# Tuning an antibody Fv against the UPF0102 protein CL565_03180

The target is CL565_03180, a bacterial protein of the UPF0102 family. The site combines one face of a helix near its N-terminus with a loop and strand near its C-terminus.

Target sequence: MRKSSYRTGLLAEAFAKWFLRAKGYRILAQRYKVRGGEIDIVASRGKVLAFVEVKARASKELAAYAITEKGKKRMTTAVKTWLMKHPEEARKVIRYDAMLIKLPFFIKHLDNAWMD

Starting Fv: VH: EVQLQESGPSLVKPSQTLSLTCSVTGDSITNNFWSWIRKFPGNKLEYMGYIDDDGRTRYHPSLKSRISITRDTSKNQYYLQLNSVTTEDTATYYCASFASMVWGAGTTVTVSS VL: DIVLTQSPATLSVTPGDSVSLSCRASQSIDISLHWYQQKSHESPRLLIKYASYRASGIPSRFSGSGSGTDFTLSINSVETEDFGMYFCQQVFSTPPTFGGGTKLEIK

Folding the sequences together gives this model.
Amino acid sequence: MRKSSYRTGLLAEAFAKWFLRAKGYRILAQRYKVRGGEIDIVASRGKVLAFVEVKARASKELAAYAITEKGKKRMTTAVKTWLMKHPEEARKVIRYDAMLIKLPFFIKHLDNAWMD
Amino acid sequence: EVQLQESGPSLVKPSQTLSLTCSVTGDSITNNFWSWIRKFPGNKLEYMGYIDDDGRTRYHPSLKSRISITRDTSKNQYYLQLNSVTTEDTATYYCASFASMVWGAGTTVTVSS
Amino acid sequence: DIVLTQSPATLSVTPGDSVSLSCRASQSIDISLHWYQQKSHESPRLLIKYASYRASGIPSRFSGSGSGTDFTLSINSVETEDFGMYFCQQVFSTPPTFGGGTKLEIK
């Protein structure tokens, strides 16, 4: 792992959180990791609970987001654990989102980027 | 390359409505949040408000009663309306992406009788 | 609103000097601070994002540091093109307010 790649990922997540807060979301967790899974951001707004994957891209040509089956499984694993530990949130409408970021010019929030 | 350009009048009379247009080229305005920022004589900057990718707006509290930000996605433009202007609204007005990374050239508006 | 206080208001230097510009926030904003340069008759230019990350194309003589409430923009060996206004902006809460600015001018 190159040091600049790690810093770029942290910066993309900072922008993602800022954008979500600007849209009225409350950030419930970030960089949530469990055995076999991870979630970049957990956020809520009203009755919606969004599990958000942040993708830092070098090019806008990859704006058409497609998550791998491995990526879906990893997120789903972490989501199950998070919901078990936060039963008060489990009654919300669950959404799997993506944020595509090419700094400094492109930030796109895809609601329902995939379904479980 | 994303570019922003402001257009509108350079002179507005007190009590009138200031109306500005920001034309965005190089990407769809639905791919970002868009803001209006102004610079007063004396070099003070004020973040006036923004419109998000869903079309929802947020405004600086001091302006909330008289500001409106709207957009037309088919023209790839967004707009500022500022009602009941006074000489204190004399400033250079910028459109900018929400993160303030892409700015228009700015347009100077004088409010005077 | 989060208030940002920049100091000094004016800084007079000779090219080649190294300088530091201060921005203090009225409450903790973690690292959620951006720095901008604005030269006469130009739009603001983003220099530093999130306290310490140089924007694309910004010379390495510019650097940022700080977290919480105290932030610094440093310019190592000021060049003649560096004179102008410098603004900080908090990007922690809405509205994302600006500081009052520091004017960097030739001595």

All structures here are computer models, and the binding effects are predicted from them, not measured. Numbering is sequential along each chain, without an antibody scheme. Each step mutates the baseline, meaning the best design so far, and is compared with it.

## Step 1: heavy R56T

Heavy R56, in CDR-H2, sits near another positive charge, target R45. With threonine there, computed binding goes down sharply. The variant has no reliable placement on the target, and the contacts don't explain why removing an apparent repulsion hurts.

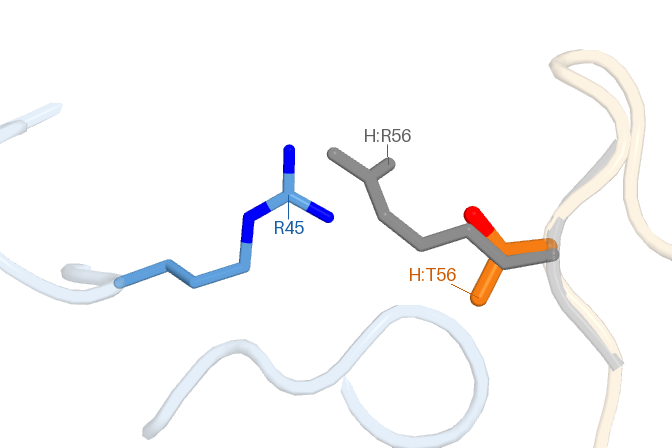
Heavy R56T near target R45, overlaid on the earlier pose, with the old side chain gray, the new one orange and target residues blue. Dashes in these pictures mark polar contacts in a single prediction; the text follows the consensus of the predictions, so the two can differ.

## Step 2: heavy V102Y

Heavy V102, in CDR-H3, rests against target F105. The tyrosine variant scores below the baseline. Its position on the target is uncertain, but a large ring may not fit where the compact valine does.

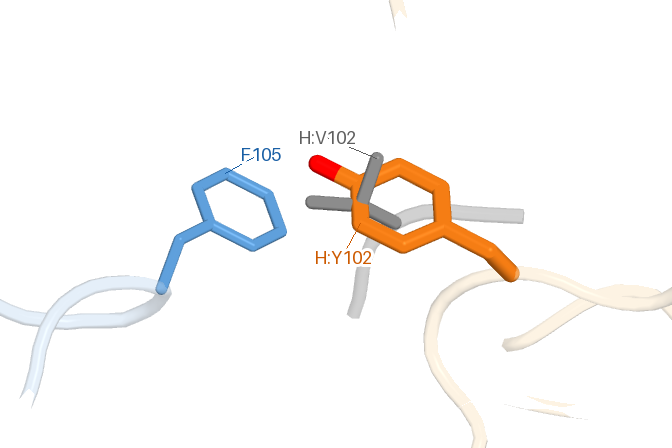
Heavy V102Y beside target F105.

## Step 3: heavy D53Y and light V91I

Heavy D53 (CDR-H2) forms a salt bridge with target K23, while light V91 (CDR-L3) touches target W18. Together, the mutations send computed binding far down. No dependable complex emerges, so lost charge pairing and crowding at W18 are both possible causes.

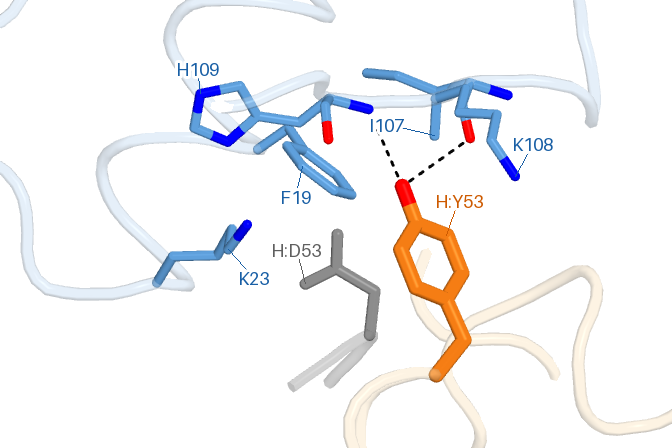
Heavy D53Y with target F19, K23, I107, K108 and H109.

## Step 4: heavy D27N

Heavy D27, in CDR-H1, only grazes target K60 and F106. Swapping it for asparagine leaves computed binding about level. The amide hydrogen-bonds to the backbone of target F105, and heavy V2 gains contact with that residue, but with no net benefit the baseline keeps D27.

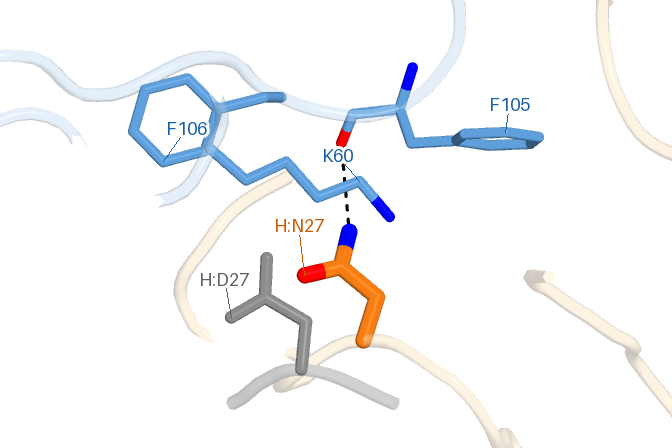
Heavy D27N among target K60, F105 and F106.

## Step 5: light P96E

Light P96, in CDR-L3, lies against target W18. Glutamate scores far below it. The model cannot place this variant with confidence; a charge probably suits the tryptophan's surface poorly, and proline may also hold the loop in shape.

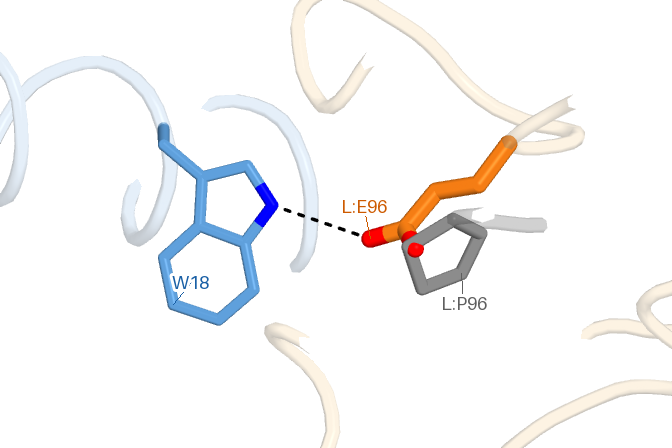
Light P96E next to target W18.

## Step 6: light Y53F and light P96L

Light Y53 (CDR-L2) contacts target R7 and L11, and light P96 contacts target W18. Computed binding goes down steeply for the pair. There is no trustworthy pose to inspect. Both variants lacking P96 fare badly, which suggests that proline's shape matters, though the lost tyrosine hydroxyl could contribute here.

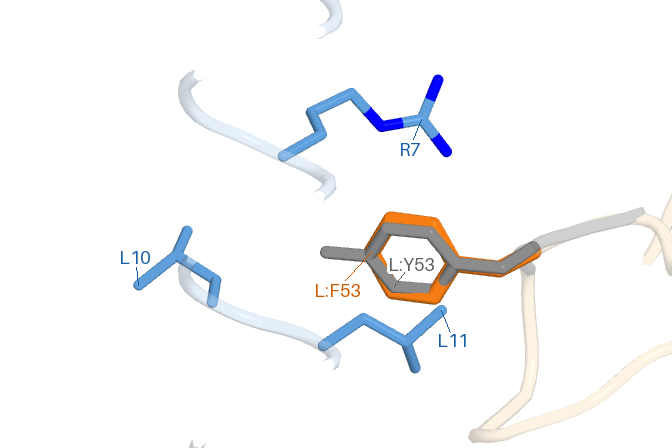
Light Y53F, overlaid on the earlier pose, with target R7, L10 and L11.

## Step 7: heavy F98W

Heavy F98, in CDR-H3, nestles against W18, F19 and A22 on the target helix. Enlarging it to tryptophan brings computed binding down a long way. The binding mode becomes uncertain, perhaps because the larger ring system overfills the space.

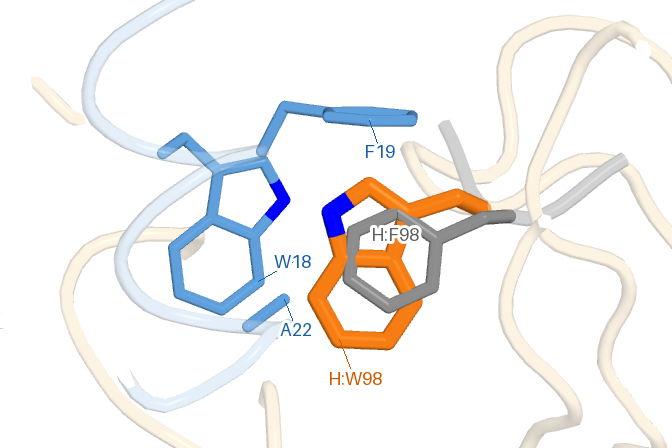
Heavy F98W against target W18, F19 and A22.

## Step 8: heavy F98I

The same phenylalanine, touching target W18, F19 and A22, now becomes isoleucine. This variant scores far below the baseline. It too lacks a credible pose. With both a larger aromatic and a branched aliphatic residue losing, the spot seems to need phenylalanine's particular size and flatness.

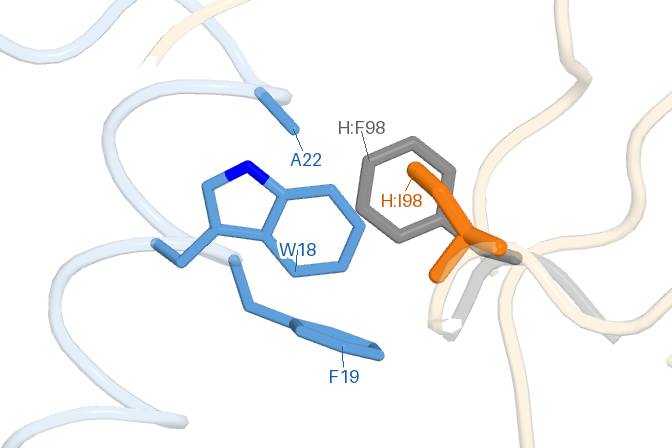
Heavy F98I against target W18, F19 and A22.

## Step 9: light Y50W and light F92I

Light Y50 (CDR-L2) lies across target L11, A14 and F15 and hydrogen-bonds to the A14 backbone. Light F92 (CDR-L3) just brushes target R21. Computed binding goes up, and both mutations enter the baseline.

W50 gives up the hydrogen bond but keeps the nonpolar contacts and extends to target W18, while I92 stays marginal. Light H34 now meets target W18 as well, heavy A99 meets target F19, and heavy V2 meets target F105. Broader coverage of the hydrophobic helix face is a plausible reason, although neither mutation is tested alone.

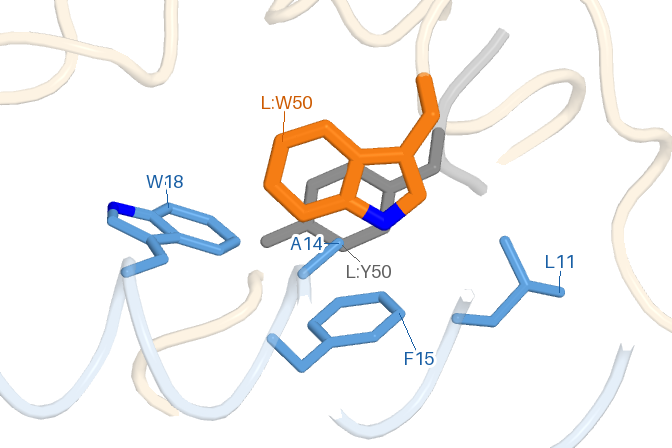
Light Y50W with target L11, A14, F15 and W18.

## Step 10: heavy N31A and heavy D54S

Heavy N31 (CDR-H1) touches target F106 and shares a backbone hydrogen bond with target I107. Heavy D54 (CDR-H2) pairs with target K23 but also sits near the negative target D111. The double mutant scores below the baseline.

A31 retains only the F106 contact, and S54 makes no lasting contact. Hydrogen bonds from heavy T30 to target K108 and from heavy D53 to the target H109 backbone also disappear. The thinner polar network probably explains the drop, but the two mutations cannot be separated.

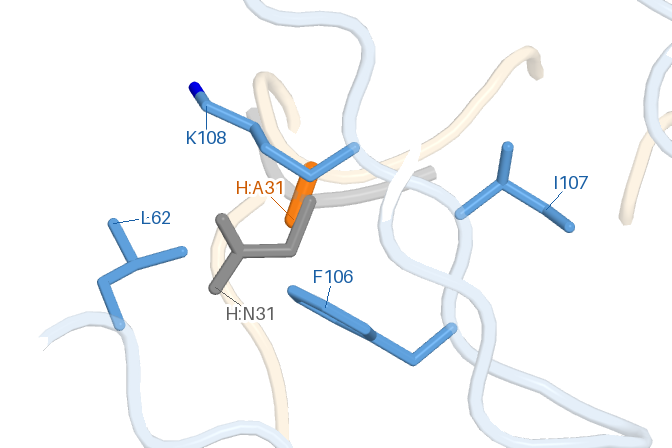
Heavy N31A with target L62, F106, I107 and K108.

## Step 11: heavy N32S

Heavy N32, in CDR-H1, hydrogen-bonds to the backbone of target F105. Serine scores above it and is carried forward.

S32 keeps that bond and also fits closely against F105, as heavy D27 and W34 now do. Heavy N31 gains a hydrogen bond to target K108, while heavy D53 loses its bond to target H109. The shorter side chain likely lets the loop settle closer to the target strand.

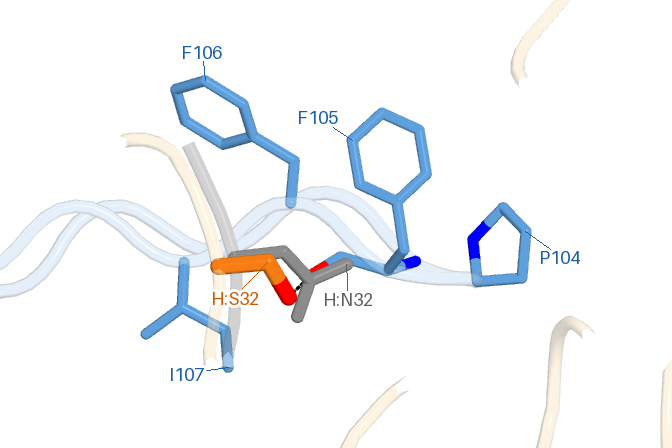
Heavy N32S with target P104, F105, F106 and I107.

## Step 12: light V91I

Light V91, which touches target W18, is mutated again, this time alone. Computed binding goes down. Isoleucine still meets W18 and gains no new partner, so its extra carbon may just crowd a snug spot. It could therefore account for part of the loss in step 3.

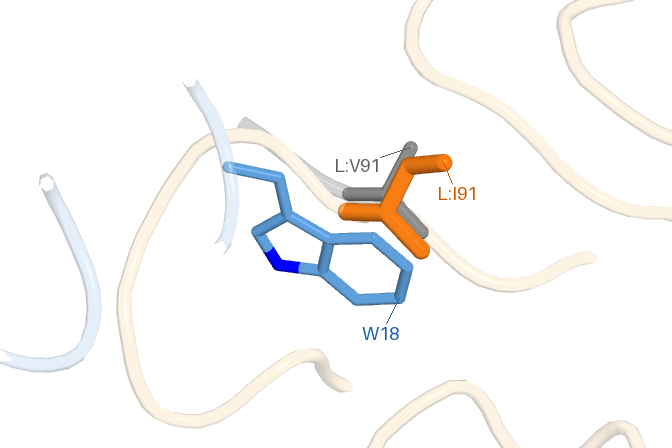
Light V91I beside target W18.

## Step 13: heavy Y50F

Heavy Y50, in CDR-H2, leans on target A22 and hydrogen-bonds to its backbone. Phenylalanine scores about the same, and the baseline keeps tyrosine.

The ring still touches A22, and heavy R58 takes over the backbone bond, which may make the hydroxyl dispensable. Other shifts seem to cancel. For instance, heavy D53 regains its bond to target H109, while heavy F33 loses target A22 and heavy A99 loses target F19.

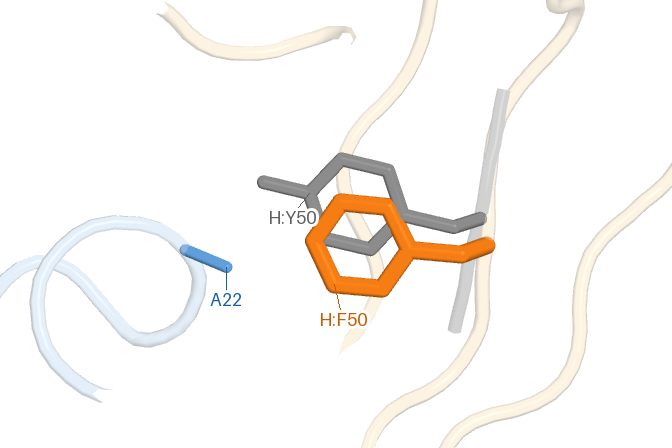
Heavy Y50F beside target A22.

## Step 14: light Y53R

In the current baseline, light Y53 rests on target L11. Arginine sends computed binding sharply down. No convincing pose results, but a flexible, charged side chain is probably a poor substitute for a ring against leucine.

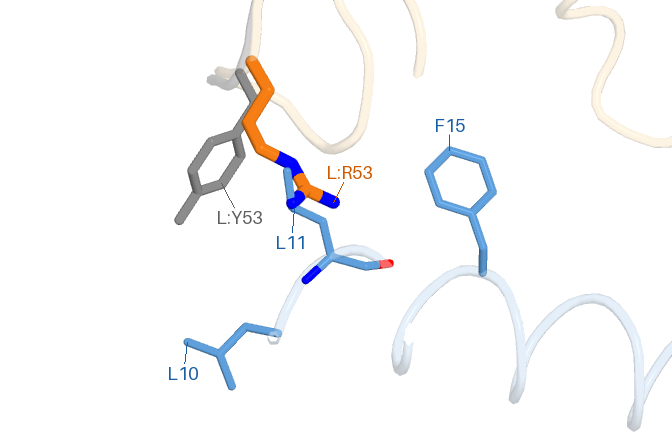
Light Y53R, overlaid on the earlier pose, with target L10, L11 and F15.

## Step 15: heavy R56E and heavy M101Y

Heavy R56 is close to target R45, and heavy M101 (CDR-H3) fits among target F15, L103 and P104. This combination scores far below the baseline.

E56 forms no stable contact, despite a charge that could pair with R45. Y101 touches the same residues as methionine, and heavy N31 loses its bond to target K108. Either mutation could be responsible: the rigid ring may fit less well, and step 1 also loses heavily without R56.

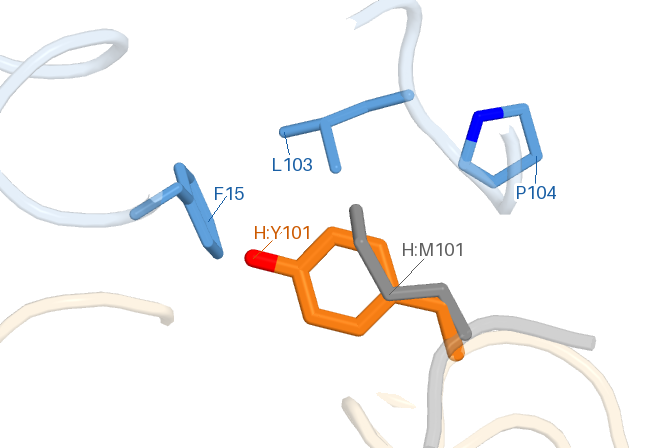
Heavy M101Y among target F15, L103 and P104.

## Step 16: heavy D53V and heavy D54E

Both heavy-chain aspartates form salt bridges with target K23. Replacing them drives computed binding far down. The pose is unreliable, but valine cannot pair with lysine, and the longer glutamate may misplace the remaining charge.

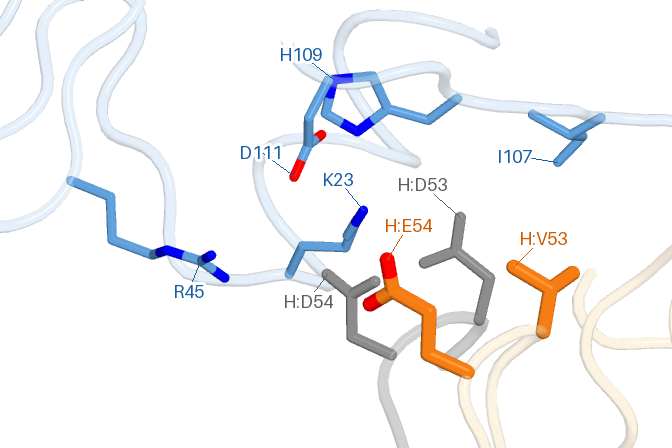
Heavy D53V and D54E with target K23, R45, I107, H109 and D111.

## Step 17: heavy S32P

Heavy S32 both touches target F105 and hydrogen-bonds to its backbone. With proline, computed binding goes down severely. The model finds no secure arrangement. Proline cannot donate a hydrogen bond and restricts the backbone, either of which could unseat CDR-H1.

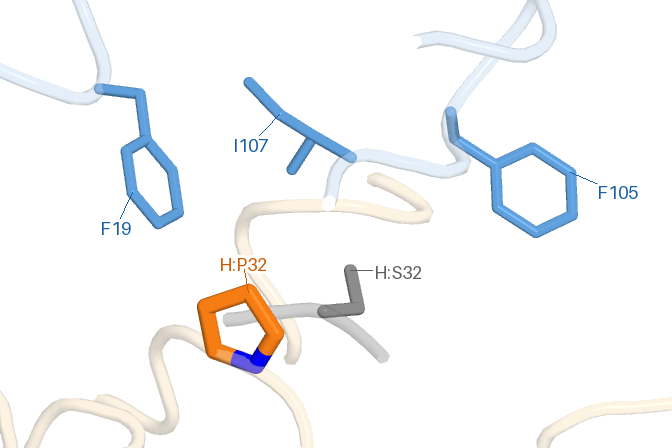
Heavy S32P with target F19, F105 and I107.

## The best design and what this target wants

The best design comes from step 11 and carries light Y50W, light F92I and heavy N32S. Its computed binding is far above that of the starting Fv, and its interface is modelled with moderate confidence.

Final Fv: VH: EVQLQESGPSLVKPSQTLSLTCSVTGDSITNSFWSWIRKFPGNKLEYMGYIDDDGRTRYHPSLKSRISITRDTSKNQYYLQLNSVTTEDTATYYCASFASMVWGAGTTVTVSS VL: DIVLTQSPATLSVTPGDSVSLSCRASQSIDISLHWYQQKSHESPRLLIKWASYRASGIPSRFSGSGSGTDFTLSINSVETEDFGMYFCQQVISTPPTFGGGTKLEIK

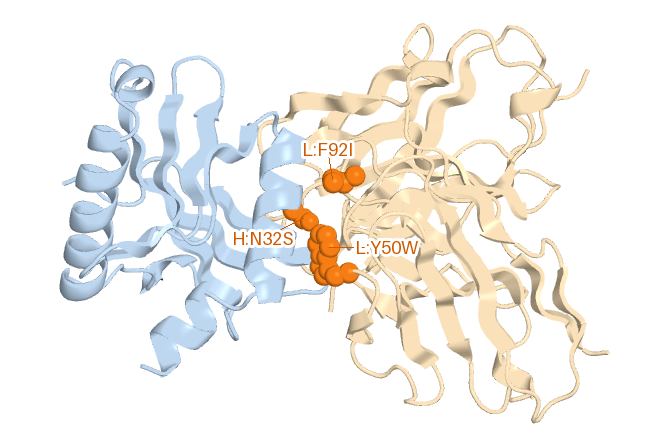
The final complex, with the target pale blue, the binder pale orange and side chains that differ from the start as orange spheres.

On the target helix, the predictions favor closely fitted nonpolar side chains over L11, F15, W18, F19 and A22. That means phenylalanine at heavy 98, valine at light 91, proline at light 96 and tyrosine at light 53. Tryptophan at light 50, tested only alongside light I92, extends this coverage. Heavy 50 accepts either tyrosine or phenylalanine.

Along target F105 to K108, they favor a close-lying CDR-H1, with a small hydrogen-bonding residue at heavy 32. At target K23, they favor keeping heavy D53 and D54, although these are only changed in double mutants. Heavy R56 is also worth keeping despite its positive neighbor.

The changes to avoid, going by these predictions, are extra bulk at heavy 98, heavy 102 or light 91, charges against target L11 or W18, and proline at heavy 32.